Nanobody variants against UPF0102 protein mma_0204

The target is UPF0102 protein mma_0204 from Janthinobacterium sp.

Target sequence: MRLPAFLRPRTAKQLAGQAGEDQALIYLQQQGLQLLERNFRCKGGEIDLLMQDGKALVFVEVRMRSEKKFGGAAASIGTAKQKRLIIAAQIYLQRYSMPPPCRFDVIAFDDKEMTWLKNAIEA

Starting nanobody sequence: QLQLVESGGGLVQAGGSMRLSCAASGSFNSIAMGWHRQAPGKQRELVAAIVIGLPFYDDSVKGRFTISRDNTKNTVYLQMNSLKVEDTAVYYCARFPALGSGGIDYWGQGTQVTVSS

Co-folded model of the target and the binder:
């Protein structure tokens, strides 16, 4: 009959999201950032890419223009997604006795065009 | 026209309490704010910071000082309890850079805190 979910191939959306994240990582590494961790998850939060830019810790959200027609991927970062990112960043920062410089960046894909928005999220 | 305006400093006896405030005016976009202090003849040191709502403290003030931020008022507070003579310093409010420069790009004018024995 049907295969169990873990044996099925990923959906086109899941593959597109992963491919976008892979492309974003390669681009950021070409810009001199170092990968610290991918897909950091915790209770109530997640971070797509966790990068180091010199002394700065960079929490990266990768957005695809796949859900809505208006505002593009950069404008589509929702309050729920932002809250999850902020929660994950807070949890990750607890490993430091004193905070490093840090920021939130967004990599947005609109019609295959990739845009890097530095310091795009205020918390 | 971006400014950091500090208030709340003054003279206090050891064991006492004091609350500092730092109001940001103008267009202000930062995920991190902090308090530094500079005692006479010493270098300016970070005392407390609040980063995306998460507080951090130097070991010398843990359990005695509390940093908080009110985003609706764009104001950062430092509640200082159980004050000691060694807490005497000029306290500066500061903004951490947003783009990962590692430096602080805006300072307040400072407010004197003097703890008498």
């Amino acid at each position: 009959m049907r295969l169990p979910a873990f044996l099925r191939p990923r959906t086109a959306k899941q593959l597109a999201g992963q491919a976008g994240e892979d492309q974003a990582l390669i681009y950021l590494q070409q810009q001199g950032l170092q990968l610290l961790e991918r897909n950091f998850r915790c209770k109530g939060g997640e971070i797509d890419l966790l990068m180091q830019d010199g002394k700065a810790l960079v929490f990266v959200e990768v957005r695809m223009r796949s859900e809505k027609k208006f505002g593009g991927a950069a404008a589509s970062i929702g309050t729920a997604k932002q809250k999850r990112l902020i929660i994950a960043a807070q949890i990750y920062l607890q490993r430091y006795s004193m905070p490093p410089p840090c920021r939130f960046d967004v990599i947005a894909f609109d019609d295959k065009e990739m845009t890097w928005l530095k310091n795009a999220i205020e918390a | 026209q971006l400014q950091l305006v500090e208030s709340g400093g003054g003279l206090v006896q050891a064991g006492g309490s004091m609350r500092l405030s730092c109001a940001a005016s103008g267009s202000f976009n930062s995920i991190a704010m902090g308090w530094h202090r500079q005692a006479p003849g010493k270098q300016r040191e970070l005392v407390a910071a609040i980063v995306i709502g998460l507080p951090f403290y130097d070991d010398s003030v843990k359990g005695r000082f509390t940093i908080s931020r009110d985003n609706t008022k764009n104001t950062v507070y430092l509640q200082m309890n159980s004050l000691k003579v060694e807490d005497t310093a000029v306290y500066y409010c500061a903004r951490f850079p947003a783009l990962g420069s590692g430096g602080i790009d805006y300072w307040g004018q400072g407010t004197q805190v003097t703890v008498s024995s």

Every structure and outcome here is a computed prediction, not a laboratory measurement.

1. With the starting binder as the parent sequence, what does Ser30Gly + Leu54Lys do? Result: It is predicted to weaken binding. Binder Leu54 lies against the target's helical Gln90, Leu93 and Gln94, while Ser30 only grazes target Glu122. A charged lysine may suit that helix less than leucine does, but the variant has no reliable pose and neither mutation is isolated.

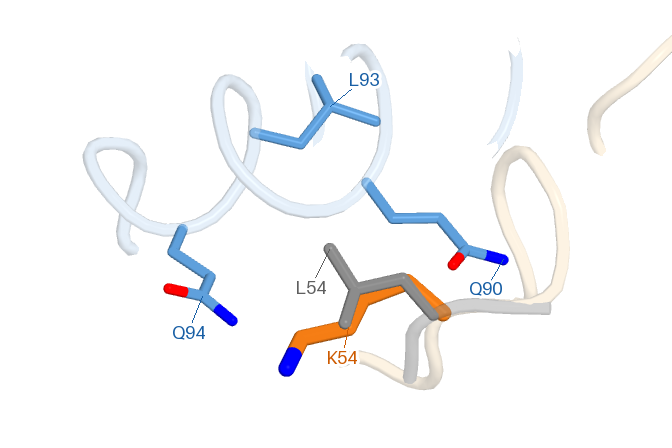
Leu54Lys near target Gln90, Leu93 and Gln94, with the old side chain gray, the new one orange and target residues blue. Only one of the repeated predictions is pictured each time, with dashes for its possible hydrogen bonds; a bond that most other predictions lack is treated as absent in the text.

2. How does Leu54Gly + Ala98His compare? Result: It scores far below the parent sequence, with no dependable placement on the target. Glycine removes the side chain that meets the target helix, and histidine adds bulk near target Asn119. Either could be responsible.

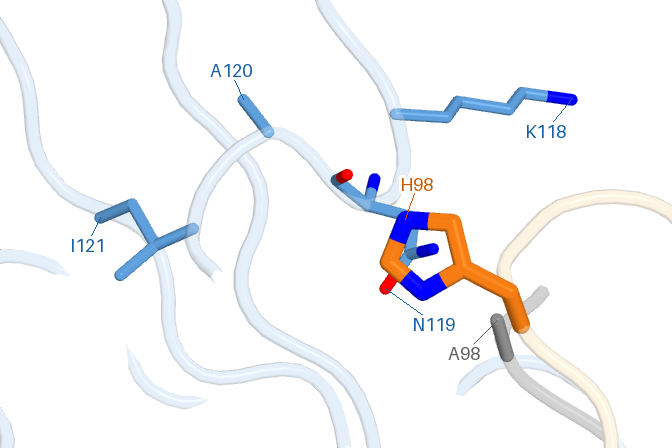
Ala98His, overlaid on the parent pose, near target Lys118, Asn119 and Ile121.

3. What follows from Asn29Asp + Phe56Met + Tyr57Phe? Result: Predicted binding is much weaker, and the pose is uncertain. Binder Asn29 rests against target Glu122, which could repel an aspartate. Binder Phe56 covers target Leu93, Met98 and Pro99, a nonpolar patch that flexible methionine may fill less well than a ring.

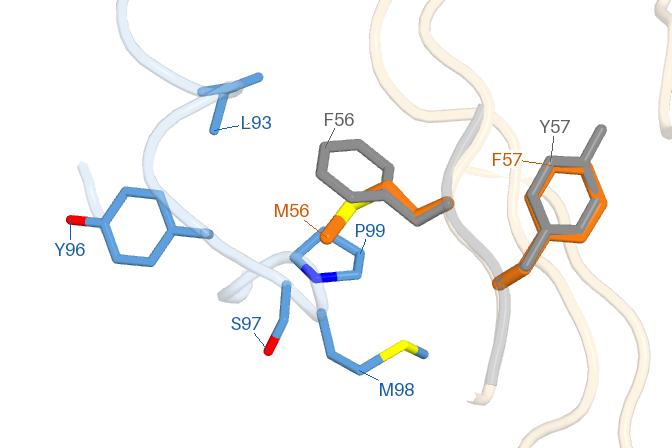
Phe56Met + Tyr57Phe, overlaid on the parent pose, near target Leu93, Ser97, Met98 and Pro99.

4. What does Tyr57Pro do alone? Result: It is predicted to strengthen binding, and this variant becomes the parent sequence. Tyrosine and proline both merely brush target Ser97 and Met98, so contacts do not explain the gain. Proline restricts the backbone and may steady the binder's CDR2 loop beside Phe56.

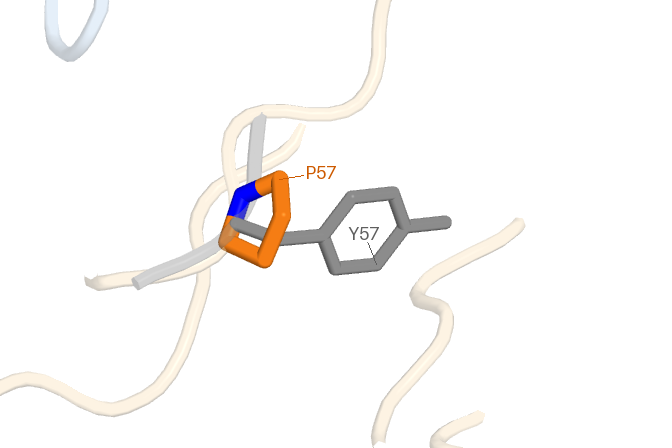
Tyr57Pro, with no target residue near enough to be drawn.

5. How does Ile31His + Gly102Met fare? Result: The pair is predicted to impair binding severely, leaving no trustworthy pose. In the parent sequence, binder Ile31 sits against target Cys102, Arg103, Phe104 and Ala123, where a histidine ring may fit poorly. Methionine also adds bulk where the binder's glycine skims target Pro101.

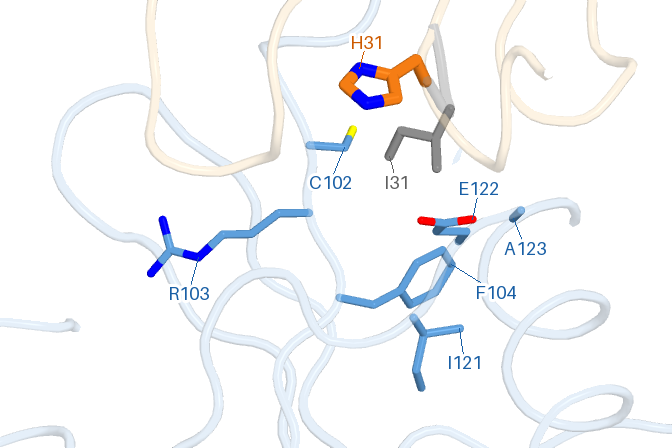
Ile31His, overlaid on the parent pose, near target Cys102, Arg103, Phe104 and Ala123.

6. What is the effect of Phe56Tyr + Ala98Leu + Leu99Gly? Result: The variant scores below the parent sequence. Binder Tyr56 still meets target Met98 and Pro99, but both it and binder Val51 lose target Leu93. Binder Leu98 keeps the contact with target Asn119, while position 99 loses its backbone hydrogen bond to target Arg103. Poorer coverage of target Leu93 is one plausible cause.

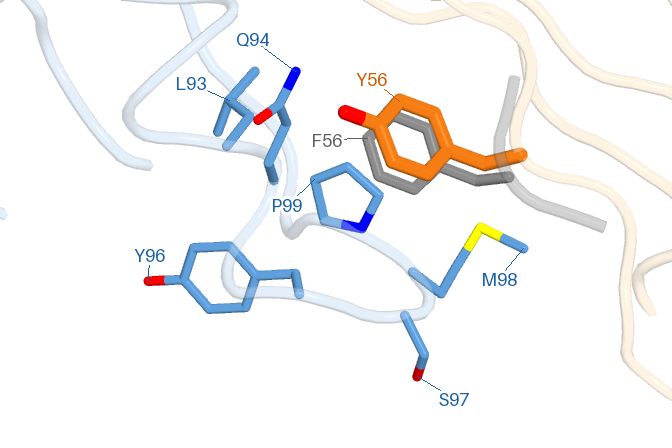
Phe56Tyr near target Leu93, Met98 and Pro99.

7. Where does Asn29His + Val51Leu rank? Result: It scores far below the parent sequence and cannot be placed with confidence. Binder Val51 nestles against target Leu93 and Pro99, where the longer leucine may not fit. The histidine introduced beside target Glu122 could also contribute.

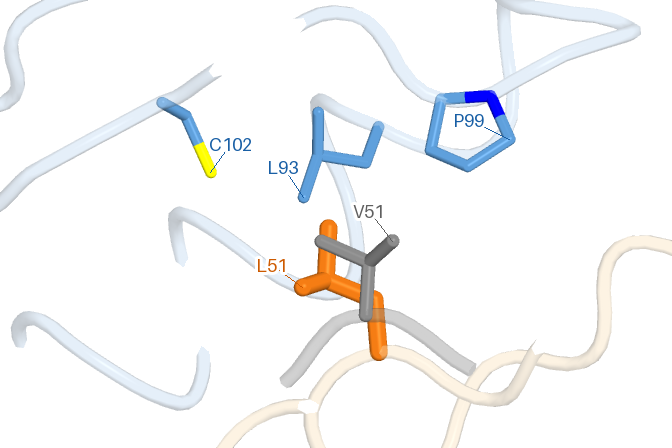
Val51Leu near target Leu93, Pro99 and Cys102.

8. What happens with Ile52Tyr + Phe56Met + Gly100Trp? Result: These mutations are predicted to weaken binding greatly, and no clear pose emerges. Binder Ile52 contacts target Gln90, Leu93 and Phe104, and its backbone hydrogen-bonds to that glutamine. Tyrosine may overfill this site, though losing the binder's Phe56 ring or adding tryptophan near target Ala56 may matter too.

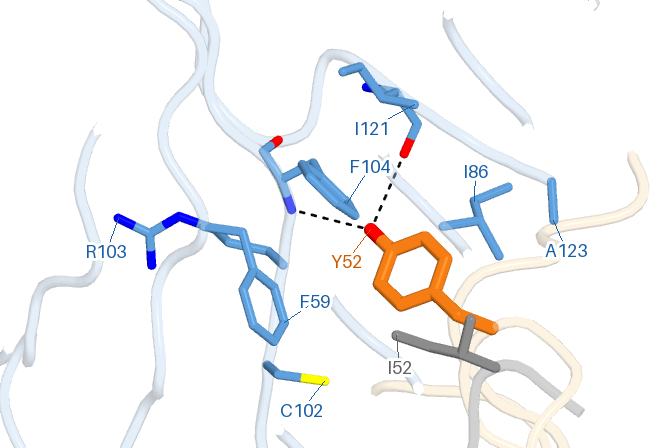
Ile52Tyr near target Phe59, Ile86, Cys102 and Phe104.

9. How does Ala98Asp + Leu99Glu affect the interface? Result: It is predicted to impair binding. Binder Asp98 still touches target Asn119, but Glu99 lacks the backbone hydrogen bond to target Arg103 and hardly engages it despite their opposite charges. Elsewhere, binder Ala49 gains target Met98 while Phe56 loses target Leu93, suggesting a shift in how the binder sits.

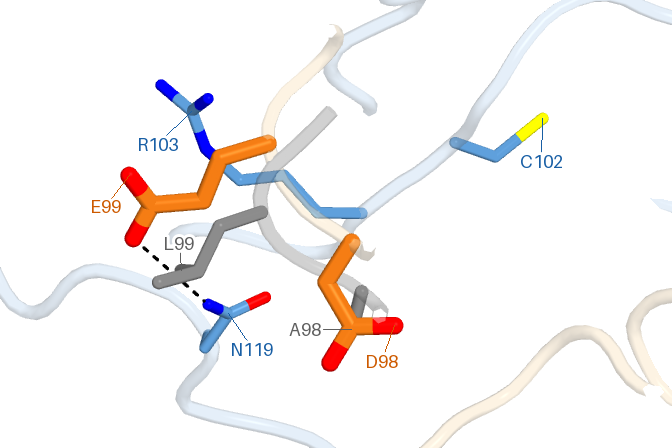
Ala98Asp + Leu99Glu near target Cys102, Arg103 and Asn119.

10. What does Pro57Asn do alone? Result: It scores below the parent sequence. Asparagine makes the same faint contact with target Ser97 and Met98, and binder Ile52 even gains target Ala123, so contacts do not account for the drop. Proline now outranks both tyrosine and asparagine, consistent with an effect on backbone shape.

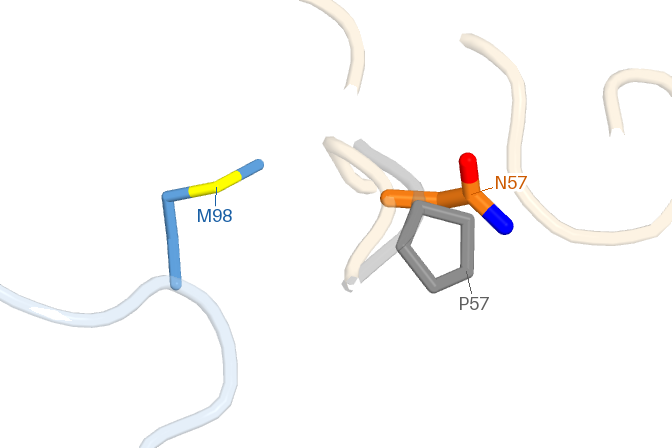
Pro57Asn near target Met98.

11. How does Leu99Gly + Ile104Tyr fare? Result: It is predicted to improve binding, and both mutations join the parent sequence. Binder Gly99 gives up the backbone hydrogen bond to target Arg103, and binder position 104 has no consistent target contact before or after. The contacts leave the gain unexplained, and neither mutation can be credited alone.

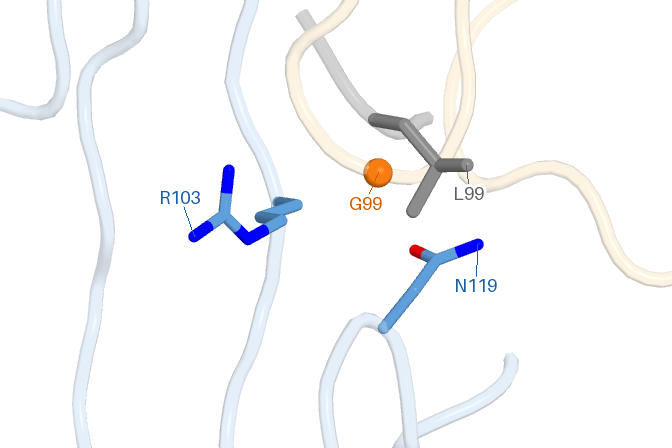
Leu99Gly near target Arg103 and Asn119.

12. What is the effect of Asn29Arg? Result: Predicted binding is essentially unchanged, and the parent sequence stays. Arginine lies against target Glu122 as asparagine does, while binder Ile31 loses target Cys102 and Ala123. A positive charge here brings no evident net benefit, despite the neighboring acid.

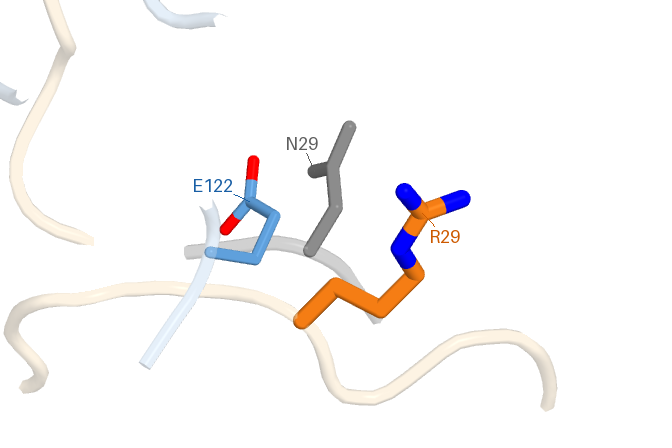
Asn29Arg near target Glu122.

13. Where does Ala49Val + Val51Ile + Leu54Ile rank? Result: It scores below the parent sequence. Binder Val49 now presses on target Met98, Ile51 adds target Cys102, Ile54 keeps target Gln90, and Ile52 gains target Ala89. These contacts offer no clear reason for the decline, although the added bulk and altered branching might strain CDR2.

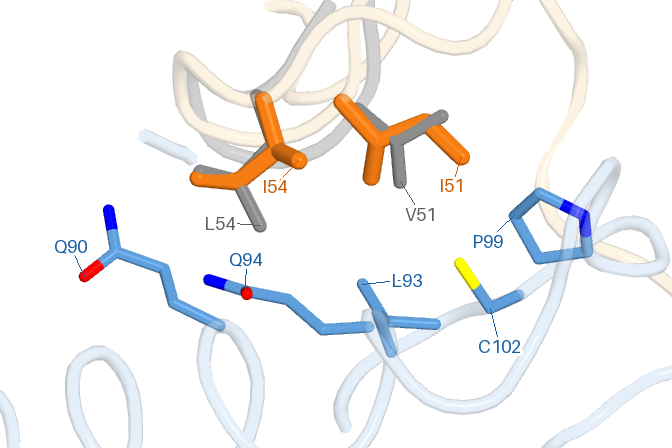
Val51Ile + Leu54Ile near target Gln90, Leu93, Pro99 and Cys102.

14. What happens with Ile31Tyr + Gly100Leu? Result: The pair is predicted to weaken binding. Binder Ile31 reaches target Cys102, Arg103, Phe104, Glu122 and Ala123, whereas Tyr31 only grazes target Asn119, suggesting the ring is too large for the site. Binder Val51 also loses target Leu93. New contacts from binder Leu100 to target Asn119, and from Ile52 to target Ala89 and Ala123, apparently do not compensate.

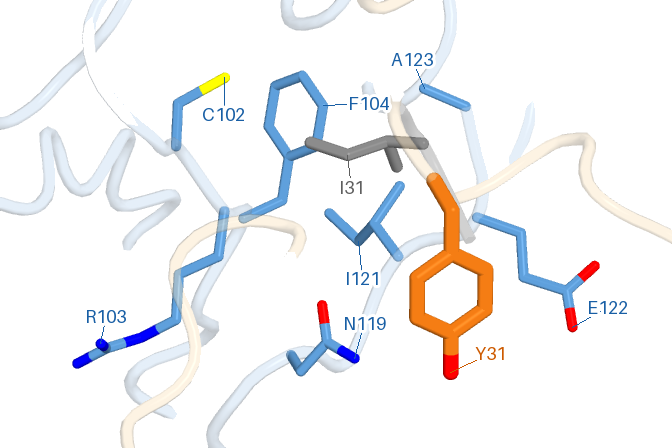
Ile31Tyr near target Cys102, Phe104, Asn119 and Ala123.

15. How does Val51Ala + Leu54Asp + Ala98Leu compare? Result: It scores far below the parent sequence, and its pose is unresolved. Alanine offers less nonpolar surface to target Leu93 and Pro99, aspartate puts a charge beside target Gln90, and leucine adds bulk near target Asn119. A less hydrophobic CDR2 is a reasonable but unproven explanation.

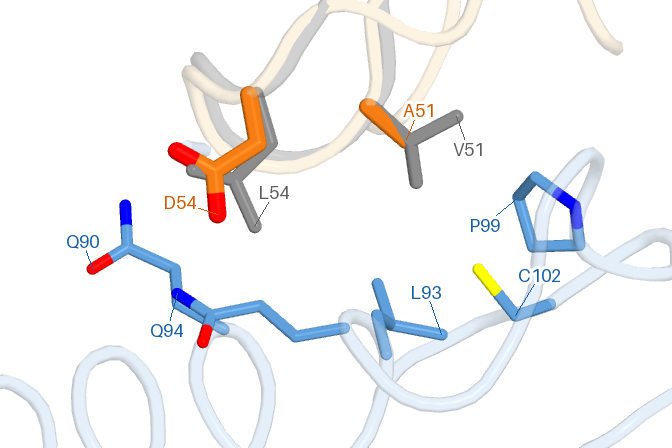
Val51Ala + Leu54Asp, overlaid on the parent pose, near target Gln90, Leu93 and Pro99.

16. What follows from Leu54Ser + Phe96Val + Gly99Tyr? Result: Predicted binding falls sharply, with no convincing placement. Serine shortens the side chain against target Gln90, valine replaces a ring lying on target Pro100 and Pro101, and tyrosine may crowd target Arg103 and Asn119. Their effects cannot be separated.

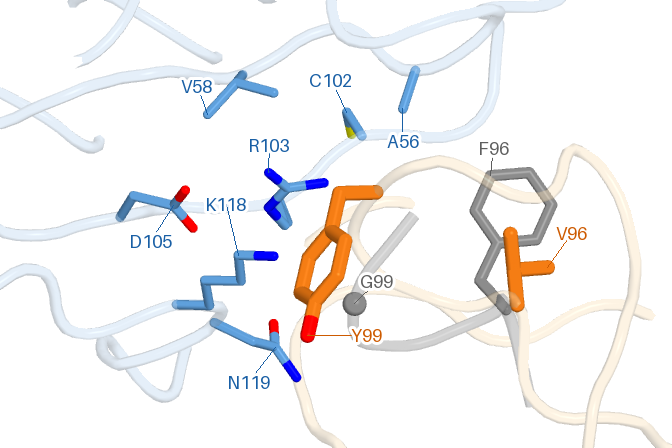
Phe96Val + Gly99Tyr, overlaid on the parent pose, near target Cys102, Arg103 and Asn119.

17. What does Ile31Asn + Phe96Gly + Pro97Ser do? Result: It is predicted to strengthen binding greatly and becomes the parent sequence. Binder Asn31 stays against target Phe104 and hydrogen-bonds to the backbone of target Ile121 and Ala123, which an isoleucine side chain cannot do. Binder Gly96 and Ser97 only skim target Pro101, which binder Ala32 now contacts. Binder Asn29 trades packing against target Glu122 for a backbone hydrogen bond to target Asn119, and Ile52 reaches target Phe59. Removing the ring at binder position 96 may let CDR1 settle along the target backbone, but the gain belongs to the three mutations together.

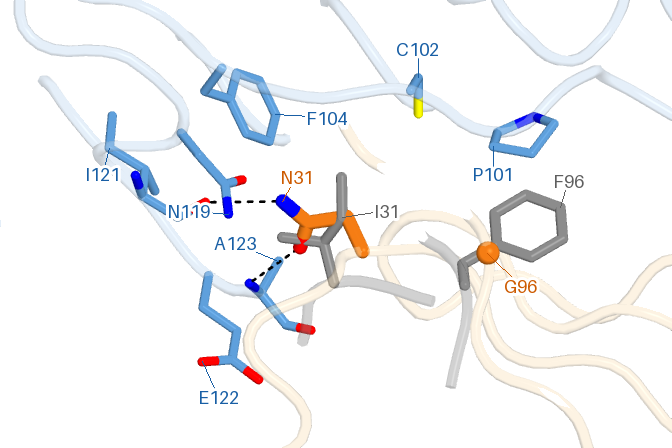
Ile31Asn + Phe96Gly near target Pro101, Phe104, Ile121 and Ala123.

18. How does Phe56Val + Pro57Phe fare? Result: It is predicted to impair binding markedly. Binder Val56 retains target Met98 and Pro99 but misses Leu93, and binder Leu54 loses target Gln90. Binder Phe57, like proline, scarcely meets target Ser97 and Met98. Reduced helix contact and the loss of proline's rigidity may both contribute.

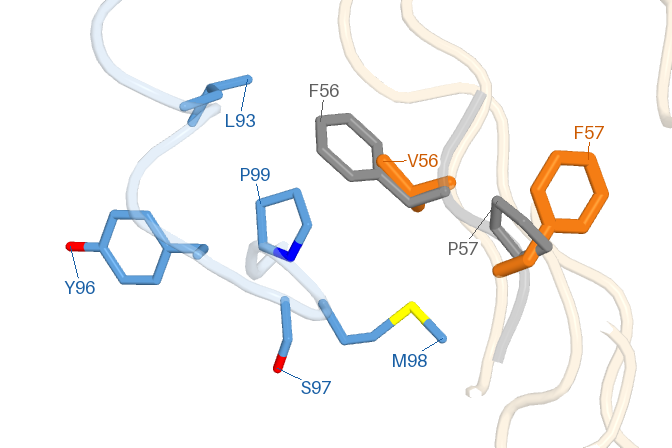
Phe56Val + Pro57Phe near target Leu93, Ser97, Met98 and Pro99.

The best design overall is variant 17, which scores far above the start and has a confidently predicted interface. It carries Ile31Asn + Tyr57Pro + Phe96Gly + Pro97Ser + Leu99Gly + Ile104Tyr.

Final sequence: QLQLVESGGGLVQAGGSMRLSCAASGSFNSNAMGWHRQAPGKQRELVAAIVIGLPFPDDSVKGRFTISRDNTKNTVYLQMNSLKVEDTAVYYCARGSAGGSGGYDYWGQGTQVTVSS

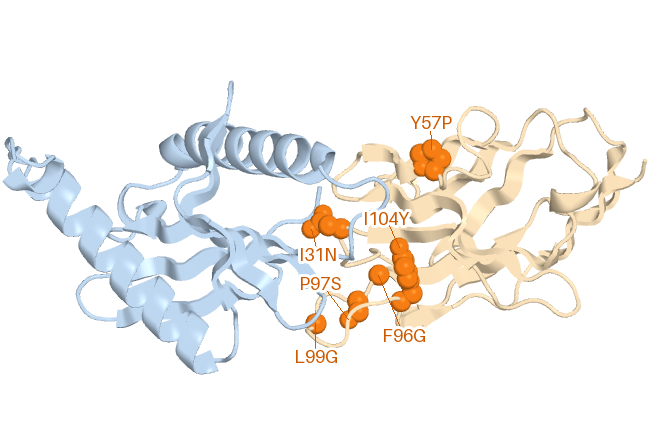
The final complex, with the target pale blue, the binder pale orange and side chains that differ from the start as orange spheres.

Against this target, the predictions favor a closely fitted, hydrophobic CDR2. Binder Val51 and Phe56 cover target Leu93 and Pro99, with Phe56 and framework Leu46 meeting target Met98. Binder Ile52 reaches target Phe59, Leu93, Cys102 and Phe104, and Leu54 rests on target Gln90. Proline is preferred at binder position 57 despite making little contact.

Beside that patch, the predictions favor compact polar residues in CDR1 and small ones in CDR3. Binder Asn31 hydrogen-bonds to the backbone of target Ile121 and Ala123, and binder Asn29 to target Asn119 and Glu122. That glutamate also forms a salt bridge with binder Arg69. With glycine at binder positions 96 and 99, the backbones of Ala98 and Gly100 hydrogen-bond to target Arg103 and Lys55, respectively.

The predictions disfavor rings at binder positions 31 and 52, resizing Val51, replacing Leu54 or Phe56, and enlarging Ala98 or Gly100. These cautions all come from combined mutations, so each is tentative for its individual position.